Engineer: The target is toxin candidate TRINITY_DN28076_c5_g1_i4 from Pachycerianthus borealis.

Target sequence: MLKITSIALLALYLFFTCSEVDSKALRGKGHGRIYSRAARSGVFARQLRGMDAGCPDADAALEEHNTLRAQHGAPALEWDDKLATEARDWANKMAADGQMEHSSEDQRPGEGENLAFQWVGLPELEQTVAEDSDKMWMDEEPLYSEDNPYEALHYTQMVWKDTKKFGIGCAKAGDMMYVAARYSPIGNMMGDFGKNVQ

Starting minibinder: MKKKKYIKGYLYKRNGKAYFRTDDDSLSEKEIEKYKKKAIEIVEKKDFDDPDVLGVLMWGSSNYNPDDEDDFDFYGAYVYFKKK

Predicted structure:
């Protein structure tokens, strides 16, 4: 039975991207004027992130990550517009394809990725899709150990100490929503769990 | 407590074993087992239009494919059941 590799495939995706070397080179003019000026009030910044991400609760998802990270000795993640745009683009691709599938290493160099999808029969569930995805990924925590982290890779990426930046995006197709979260620098590097997951 | 319109089932399956719990502490073991069976059926048969289900949130094999009968060896899901 050659399907035993689902966990191994996920680890391989995350394992091969060695992380911190690539600076985001120069063009990083991305944090737009709208974000800077409109975001001086935290309320407006949170509202704008939700609209731009396609996830109404994108800010709650960031806050849930940072609550969990604080409990595990990891520094807070900062929202990154580039990661959020990439995450939303990938969620749109999954929605167009009708299929949840991880992006390849070449499509997200140096970035980690968590995915979910939701069938929405009750419209109010749409309003919490990103934070509910966080909770589902966090539910892997009891499965984690340093000797065998591979059943908890969504959780370990969420609390990875060396990861600094986060973005999440959602896309809807009919009653289905697709969620992608992106992380930089990428976590889940073989050999580094002990120093990054507390 | 907020008045939820649903019972949330937490389903996790790996290596042929399924683990299940709910957010409603008043349910008997027999009721929980009934919800567990239903949750597995809905997720694995992709029967999302079941009249008793209000939503399904999940992750699974990285390439979820509704036509692949082996796709569900490894997944986590929340299933939102209508309260009676």
């Amino acid at each position: 039975m050659l399907k035993i590799t689902s966990i191994a495939l996920l680890a391989l995706y995350l394992f091969f991207t060695c992380s911190e070397v690539d600076s985001k080179a120069l063009r990083g003019k991305g944090h737009g004027r709208i974000y800077s000026r409109a975001a001086r009030s935290g309320v407006f910044a949170r509202q704008l992130r939700g609209m731009d991400a396609g996830c109404p609760d994108a800010d709650a998802a960031l806050e849930e990550h940072n609550t969990l990270r604080a409990q595990h000795g990891a520094p807070a993640l900062e929202w990154d517009d580039k990661l959020a745009t990439e995450a939303r683009d990938w969620a749109n691709k999954m929605a167009a394809d009708g299929q949840m599938e991880h992006s390849s290493e070449d499509q997200r160099p140096g970035e980690g990725e968590n995915l979910a999808f939701q069938w929405v029969g009750l419209p109010e569930l749409e309003q919490t899709v990103a934070e509910d995805s966080d909770k589902m990924w966090m539910d892997e925590e009891p499965l984690y150990s340093e000797d065998n982290p591979y059943e908890a890779l969504h959780y370990t990426q969420m609390v990875w100490k060396d990861t600094k930046k986060f973005g999440i995006g959602c896309a809807k197709a009919g009653d289905m929503m697709y969620v992608a979260a992106r992380y930089s620098p990428i976590g889940n590097m073989m050999g580094d769990f002990g120093k990054n997951v507390q | 407590m907020k008045k939820k319109k649903y019972i949330k089932g937490y389903l996790y399956k790996r290596n042929g074993k399924a683990y299940f719990r709910t957010d409603d502490d008043s349910l008997s073991e027999k009721e929980i087992e009934k919800y567990k069976k239903k949750a597995i059926e809905i997720v694995e048969k992709k029967d999302f239009d079941d009249p008793d289900v209000l939503g399904v949130l999940m992750w699974g094999s990285s390439n979820y494919n509704p036509d692949d009968e082996d796709d569900f060896d490894f997944y986590g899901a929340y299933v939102y059941f209508k309260k009676k």

Analyst: All structures and binding effects here are model predictions, so experiments might show something different.

Engineer: The first mutant is F48W/A77S/Y78E. Binder Phe48 rests against target Phe117, Trp119 and Met176, and Ala77 grazes target Met136. Binder Tyr78 lies on target Met136 and hydrogen-bonds to Asp139 and the backbone of Lys135 and Met136. Do these replacements loosen the binder's hold?

Analyst: Yes, the predicted hold is greatly reduced, so the starting design remains the reference, our best so far. No reliable bound arrangement emerges. Glutamate near target Asp139 may be repelled, but the three effects cannot be separated here.

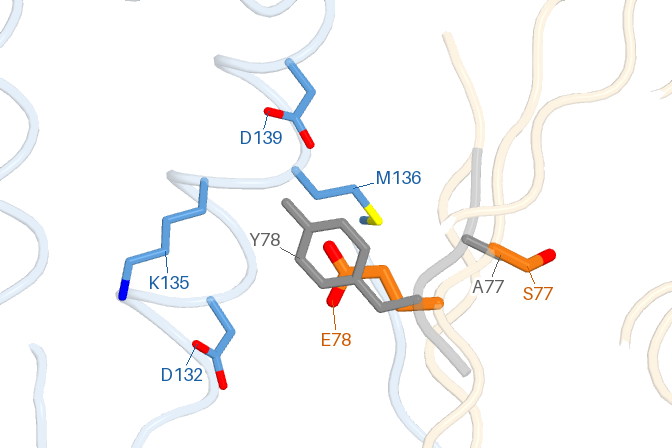
Y78E and A77S, overlaid on the reference pose near target Asp132, Lys135, Met136 and Asp139, with old side chains gray, new ones orange and target residues blue. Dashes in these pictures mark polar contacts in a single prediction; the discussion ignores those that don't recur across predictions.

Engineer: Y78D alone replaces that same hydrogen-bonding tyrosine. Sort it: stronger binder, weaker binder or no change.

Analyst: A much weaker binder is predicted, with no dependable pose. Aspartate probably cannot reach the tyrosine's partners, and it brings negative charge toward target Asp139.

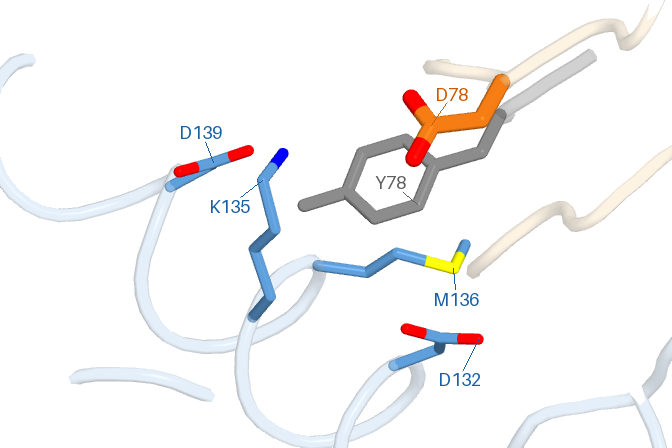
Y78D beside target Asp132, Lys135, Met136 and Asp139.

Engineer: F48H/L57V/Y64I/Y80L changes binder Phe48 again, along with Leu57, which contacts target Gln118, Asp132 and Met136. Binder Tyr64 and Tyr80 touch target Phe117 and Leu125, respectively. What consequence does this have for binding?

Analyst: Predicted binding becomes far weaker, and the binder cannot be placed with confidence. All four side chains shrink, which may remove too much nonpolar contact at once.

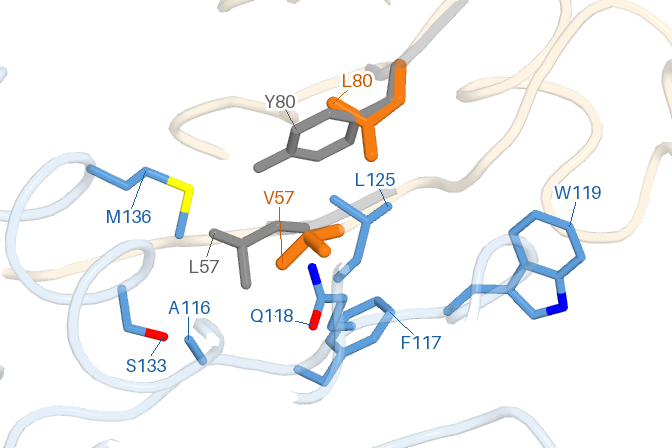
L57V and Y80L, overlaid on the reference pose near target Gln118, Leu125 and Met136.

Engineer: K8H changes a lysine in the binder's first strand that has no consistent target contact. Does binding survive intact?

Analyst: No, it weakens sharply in the prediction. His8 also lacks a steady partner, while the binder shifts and its Val56 gains contact with target Trp119. These contacts don't explain the loss.

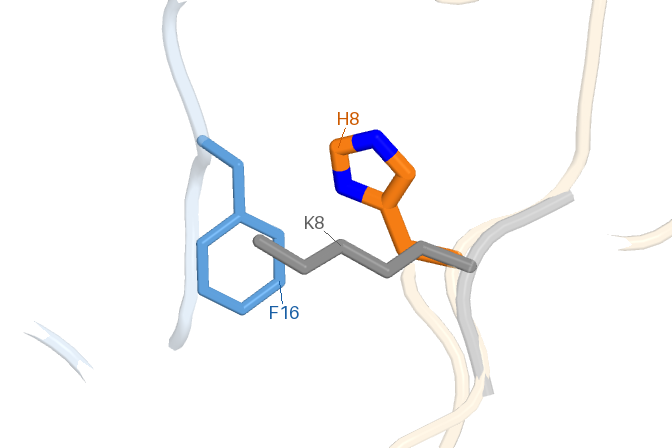
K8H with target Phe16, the old binder overlaid on the new pose.

Engineer: A77L enlarges the binder's fourth-strand alanine, which only brushes target Met136. Summarise the binding consequence.

Analyst: Greatly reduced predicted binding, without a trustworthy pose. Leucine may be too bulky here, crowding either the interface or the binder's own fold.

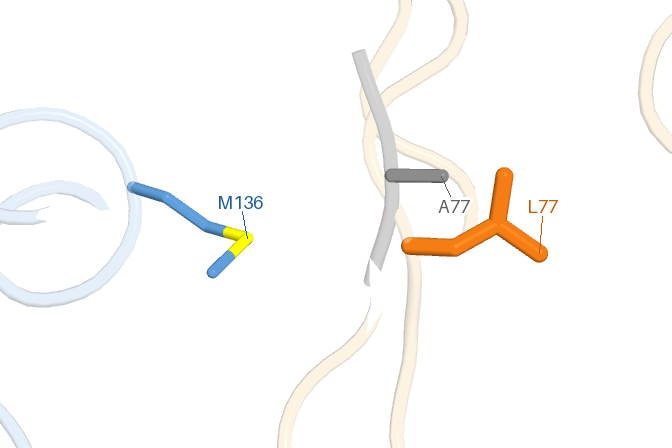
A77L beside target Met136.

Engineer: Consider V53I/Y64W/Y80M. Binder Val53, in a loop, grazes target Trp119, while Tyr64 and Tyr80 meet target Phe117 and Leu125. Does this reduce the hold?

Analyst: Yes, the modelled hold is reduced. Ile53 settles against target Trp119 and Met80 still meets target Leu125, but Trp64 has no lasting contact. Losing that aromatic pairing may outweigh the gain, although no replacement is tested alone.

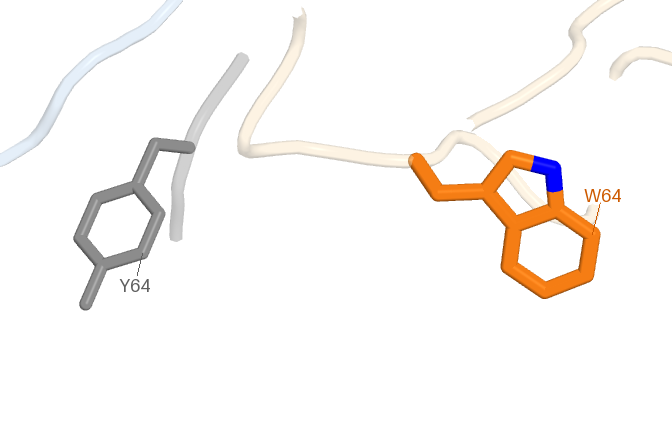
Y64W, with the old binder overlaid on the new pose and no target residue close enough to draw.

Engineer: In K8L/L54K/D71N/D73N, only binder Leu54 starts with steady contacts: it leans on target Leu122 and forms backbone hydrogen bonds with Gly121 and Leu122. Stronger binder, weaker binder or no change?

Analyst: A far weaker binder is expected, and no convincing complex forms. Lysine could make the same backbone bonds but may suit the nonpolar neighbour poorly. The other replacements also alter charge and could contribute.

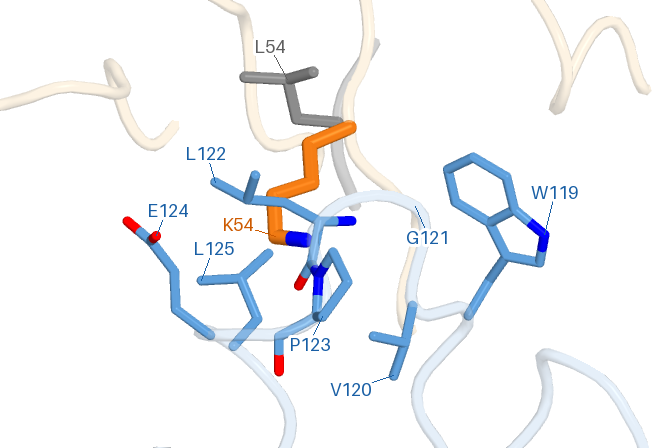
L54K, overlaid on the reference pose along target Trp119 through Leu125.

Engineer: Take Y12I/G55L/G60Q/D71Q. Binder Tyr12 contacts target Leu143, Gly55 skims target Trp119, Gly121 and Leu125, Gly60 skims target Met100, and Asp71 has no regular partner. What happens to binding?

Analyst: Computed binding becomes much weaker, leaving the pose uncertain. Binder Gly55 lies within the third strand, which pairs with the target's backbone, so leucine there might obstruct the pairing. This mutant doesn't isolate that effect.

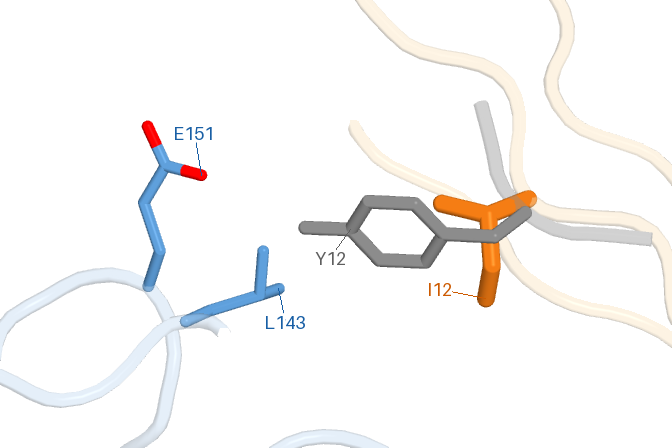
Y12I, overlaid on the reference pose near target Leu143 and Glu151.

Engineer: Y80H replaces the binder's fourth-strand tyrosine that lies against target Leu125. Does binding come through intact?

Analyst: No, it is predicted to weaken greatly. His80 still touches target Leu125, and binder Lys8 even gains a salt bridge to target Asp132. A smaller, more polar ring may cover leucine less well, but the contacts alone don't account for the drop.

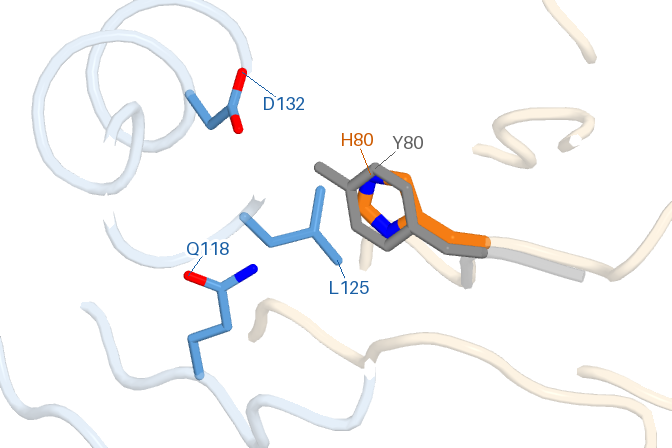
Y80H with target Gln118, Leu125 and Asp132.

Engineer: L57M changes the binder's third-strand leucine, nestled among target Gln118, Asp132 and Met136. Summarise its effect.

Analyst: Reduced binding, as modelled. Met57 keeps those neighbours and also reaches target Val129 and Ser133. Touching more need not mean fitting better, and the flexible methionine may cost more to hold in place.

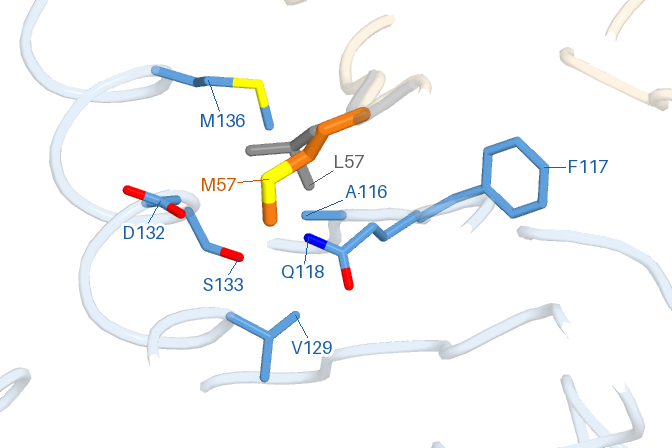
L57M among target Gln118, Val129, Asp132, Ser133 and Met136.

Engineer: L57I puts leucine's isomer against those same residues, target Gln118, Asp132 and Met136. Does it loosen the hold?

Analyst: Yes, the computed hold falls steeply, and no pose is well supported. Size and hydrophobicity hardly change, which suggests shape matters: isoleucine branches next to the backbone, and leucine one carbon farther out.

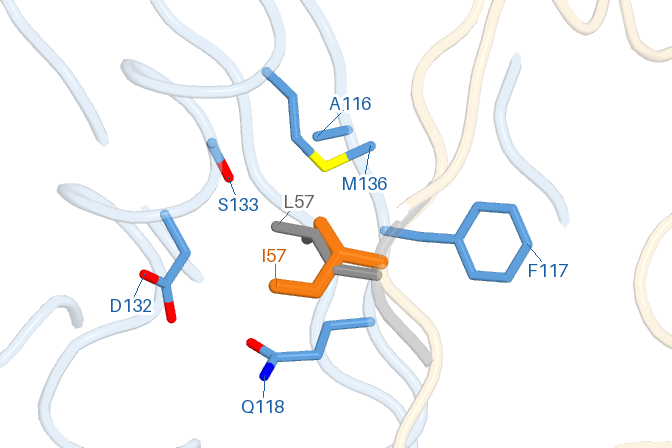
L57I near target Gln118, Asp132 and Met136.

Engineer: Y78R puts a positive charge where the binder's tyrosine bonds to target Asp139 and the backbone of Lys135 and Met136. Which bin: stronger, weaker or unchanged?

Analyst: Far weaker, by prediction, with no reliable placement. Arginine might seem a natural partner for target Asp139, yet both charges fare badly here. The site probably depends on tyrosine's flat ring and precisely placed hydroxyl.

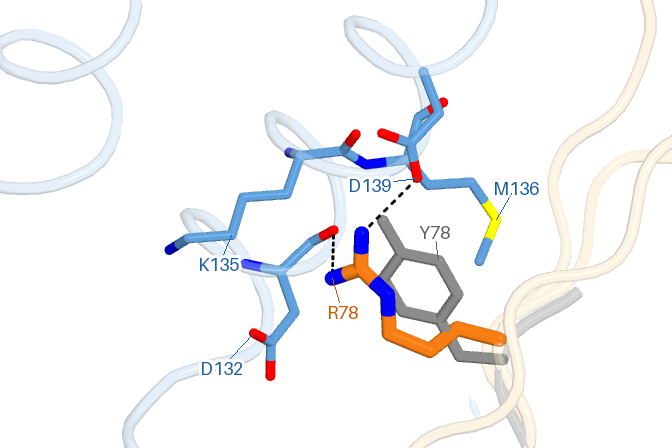
Y78R beside target Asp132, Lys135, Met136 and Asp139.

Engineer: L57T makes the leucine facing target Gln118, Asp132 and Met136 smaller and polar. What is the consequence?

Analyst: Predicted binding becomes weaker. Thr57 hydrogen-bonds to target Gln118 and keeps Met136 but loses Asp132. The pose moves, with binder Trp59 gaining target Ala116 and binder Tyr12 leaving target Leu143. The new bond apparently doesn't repay the lost packing. Threonine branches like isoleucine yet costs less, so branching alone cannot explain the preference for leucine.

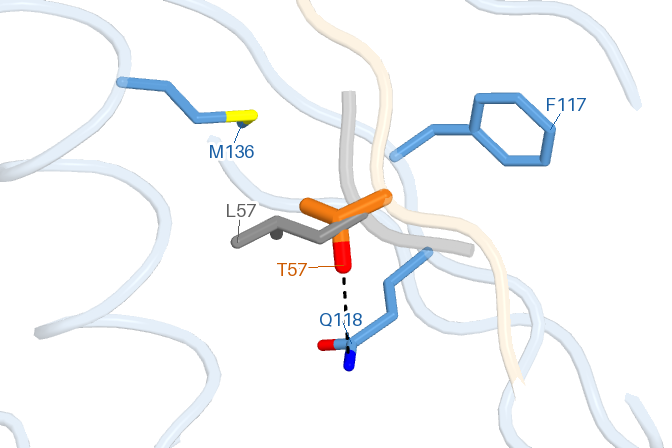
L57T with target Phe117, Gln118 and Met136, the old binder overlaid on the new pose.

Engineer: Consider Y12M/N63Y/N65D. Binder Tyr12 contacts target Leu143. In a binder loop, Asn63 grazes target His102 and Asn65 has no steady partner. Does binding survive intact?

Analyst: Yes, and it improves greatly in the prediction, making this mutant the reference. Met12 touches target Asp139, Glu140 and Leu143, while Tyr63 and Asp65 make no stable contact. Binder Lys5 gains target Leu122, and binder Asn15 hydrogen-bonds to target Glu151. Binder Arg14 gains target Leu143 but loses its salt bridge to Glu151. Methionine may follow the target helix more closely, though the credit belongs to all three together.

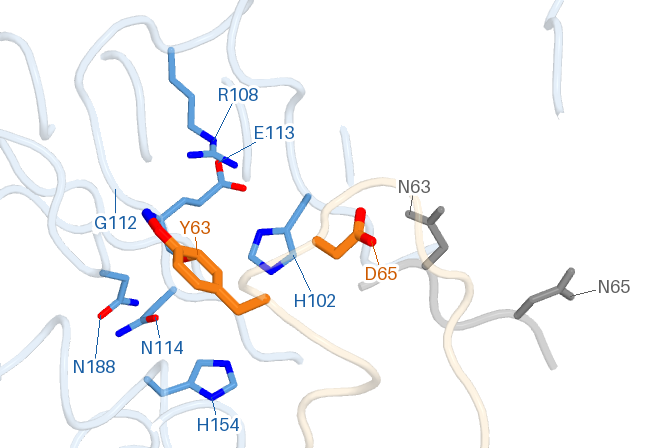
N63Y and N65D near target His102, Asn114 and His154, the old binder overlaid on the new pose.

Engineer: On that reference, G60I adds a side chain to the binder's loop glycine that skims target Met100. Summarise the consequence.

Analyst: Enhanced predicted binding, so G60I joins the reference. Ile60 lightly touches target Met100 and Phe117. It may add a little nonpolar cover or stiffen the loop, but such faint contacts don't settle the cause.

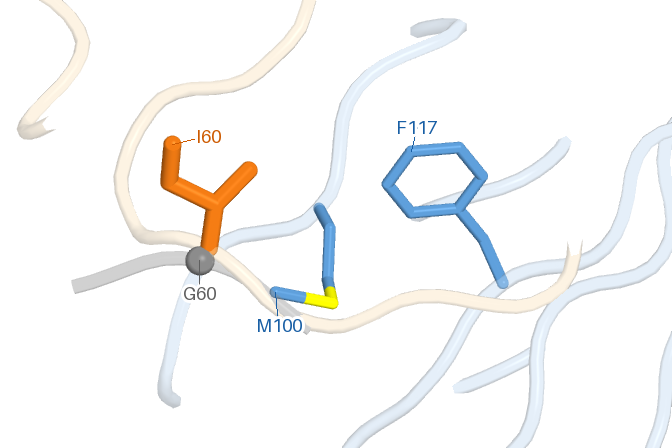
G60I beside target Met100 and Phe117.

Engineer: Take L54V/M58K/W59S/Y63F. Binder Leu54 pairs with the target backbone at Gly121 and Leu122, and binder Met58 at Phe117, both adding packing. Binder Trp59 contacts target Met100, Met136 and His154, and Tyr63 now brushes target Gln99 and Met100. Is the hold reduced?

Analyst: Yes, the expected hold is reduced, and the reference stands. Val54 and Lys58 preserve the pairing and packing, but Ser59 retains only target Met136, and Phe63 grazes target Tyr150 and Leu153. The binder shifts: its Arg14 bridges to target Glu151, its Ile60 presses on target Met100 and His102, and its Tyr6 leaves target Leu122. Losing the broad tryptophan ring is a plausible cause, though not an isolated one.

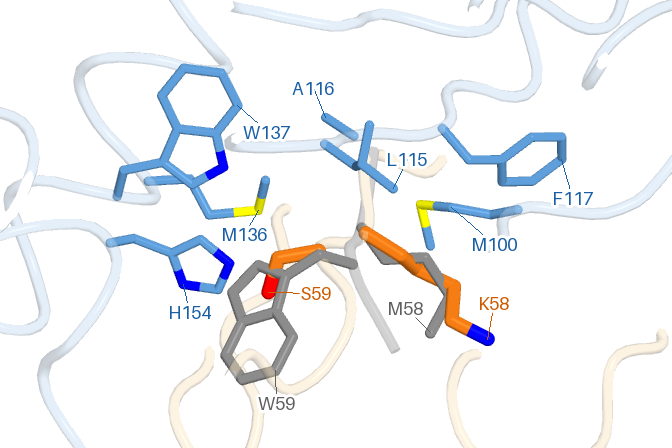
W59S and M58K with target Met100, Phe117, Met136 and His154.

Engineer: In Y10I/Y19I/K45S/D49N, binder Tyr10 starts out grazing target Asp139, and Tyr19 rests on target Leu143. Binder Lys45 and Asp49 lack steady target contacts. Stronger, weaker or no change?

Analyst: A stronger binder is predicted, and it becomes the reference. Ile10 and Ile19 only brush the tyrosines' partners, and Ser45 and Asn49 remain unengaged. Target Asp132 loses a salt bridge from binder Lys8 and a hydrogen bond from binder Tyr80. The contacts don't explain the gain. Isoleucine favors strands, so it might steady the binder's sheet.

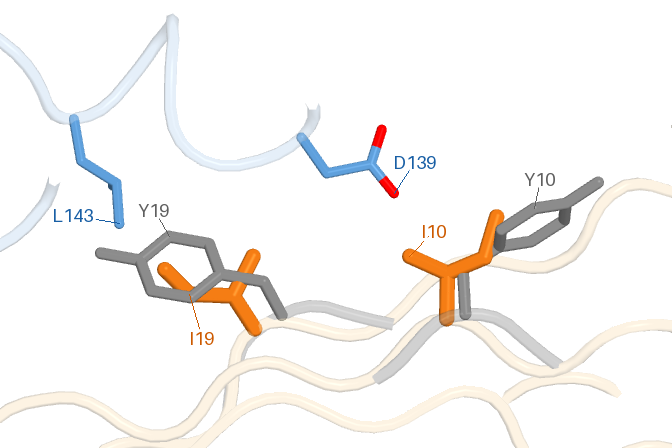
Y19I and Y10I near target Asp139 and Leu143.

Engineer: Consider N15Y/Y78L/Y80Q. Binder Asn15 hydrogen-bonds to target Glu151, Tyr78 touches and bonds to target Lys135, Met136 and Asp139, and Tyr80 meets target Leu125. What follows for binding?

Analyst: Modelled binding becomes far weaker, with no credible pose, so the reference stays. Leucine cannot supply Tyr78's side-chain hydrogen bonds, which fits the earlier losses there, but the other two replacements may also hurt.

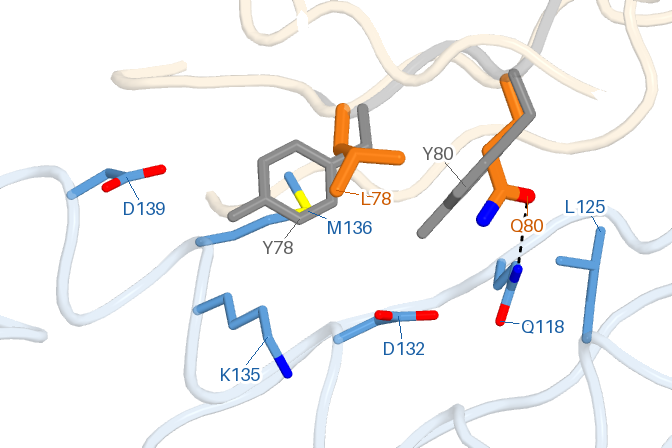
Y78L and Y80Q with target Leu125, Lys135, Met136 and Asp139.

Engineer: Which design is best overall?

Analyst: The one carrying Y12M/N63Y/N65D, G60I and Y10I/Y19I/K45S/D49N. It is predicted to bind far better than the start, with a confidently modelled interface.

Final sequence: MKKKKYIKGILMKRNGKAIFRTDDDSLSEKEIEKYKKKAIEIVESKDFNDPDVLGVLMWISSYYDPDDEDDFDFYGAYVYFKKK

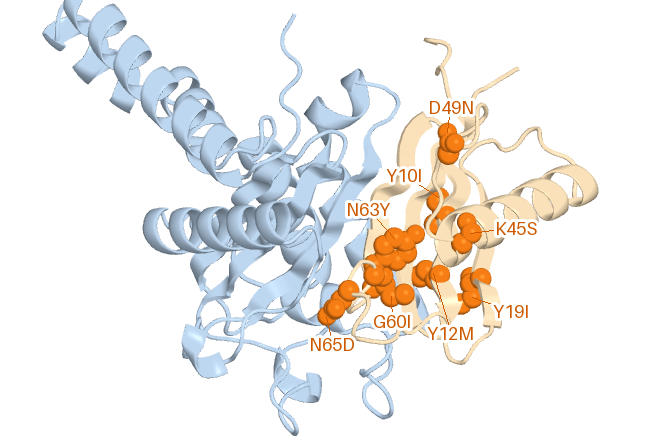
The final complex, with the target pale blue, the binder pale orange and side chains that differ from the start as orange spheres.

Engineer: What does this target want from a binder?

Analyst: The predictions favor a strand that pairs backbone to backbone, with binder Leu54, Val56 and Met58 running along target Leu122, Gly121, Trp119 and Phe117. Around target Met136, they favor leucine at binder position 57 and tyrosine at 78, whose hydroxyl can bond to the target helix. Tyrosine is also preferred at binder position 80, against target Leu125, and isoleucine beats glycine at 60.

With less certainty, since the replacements come in groups, they favor binder Trp59 spanning target Met100, Met136 and His154, binder Phe48 and Tyr64 against target Trp119 and Phe117, and a flexible binder Met12 by target Asp139 and Glu140. In the final model, binder Lys5, Arg14 and Arg21 also form salt bridges with target Glu124, Glu140 and Asp139, respectively, though no mutant tests them.

On the binder, the predictions argue against charge at 78, reshaping Leu57, leucine at 77 and histidine at 8 or 80. They favor preserving the fit of the central side chains over simply adding contacts.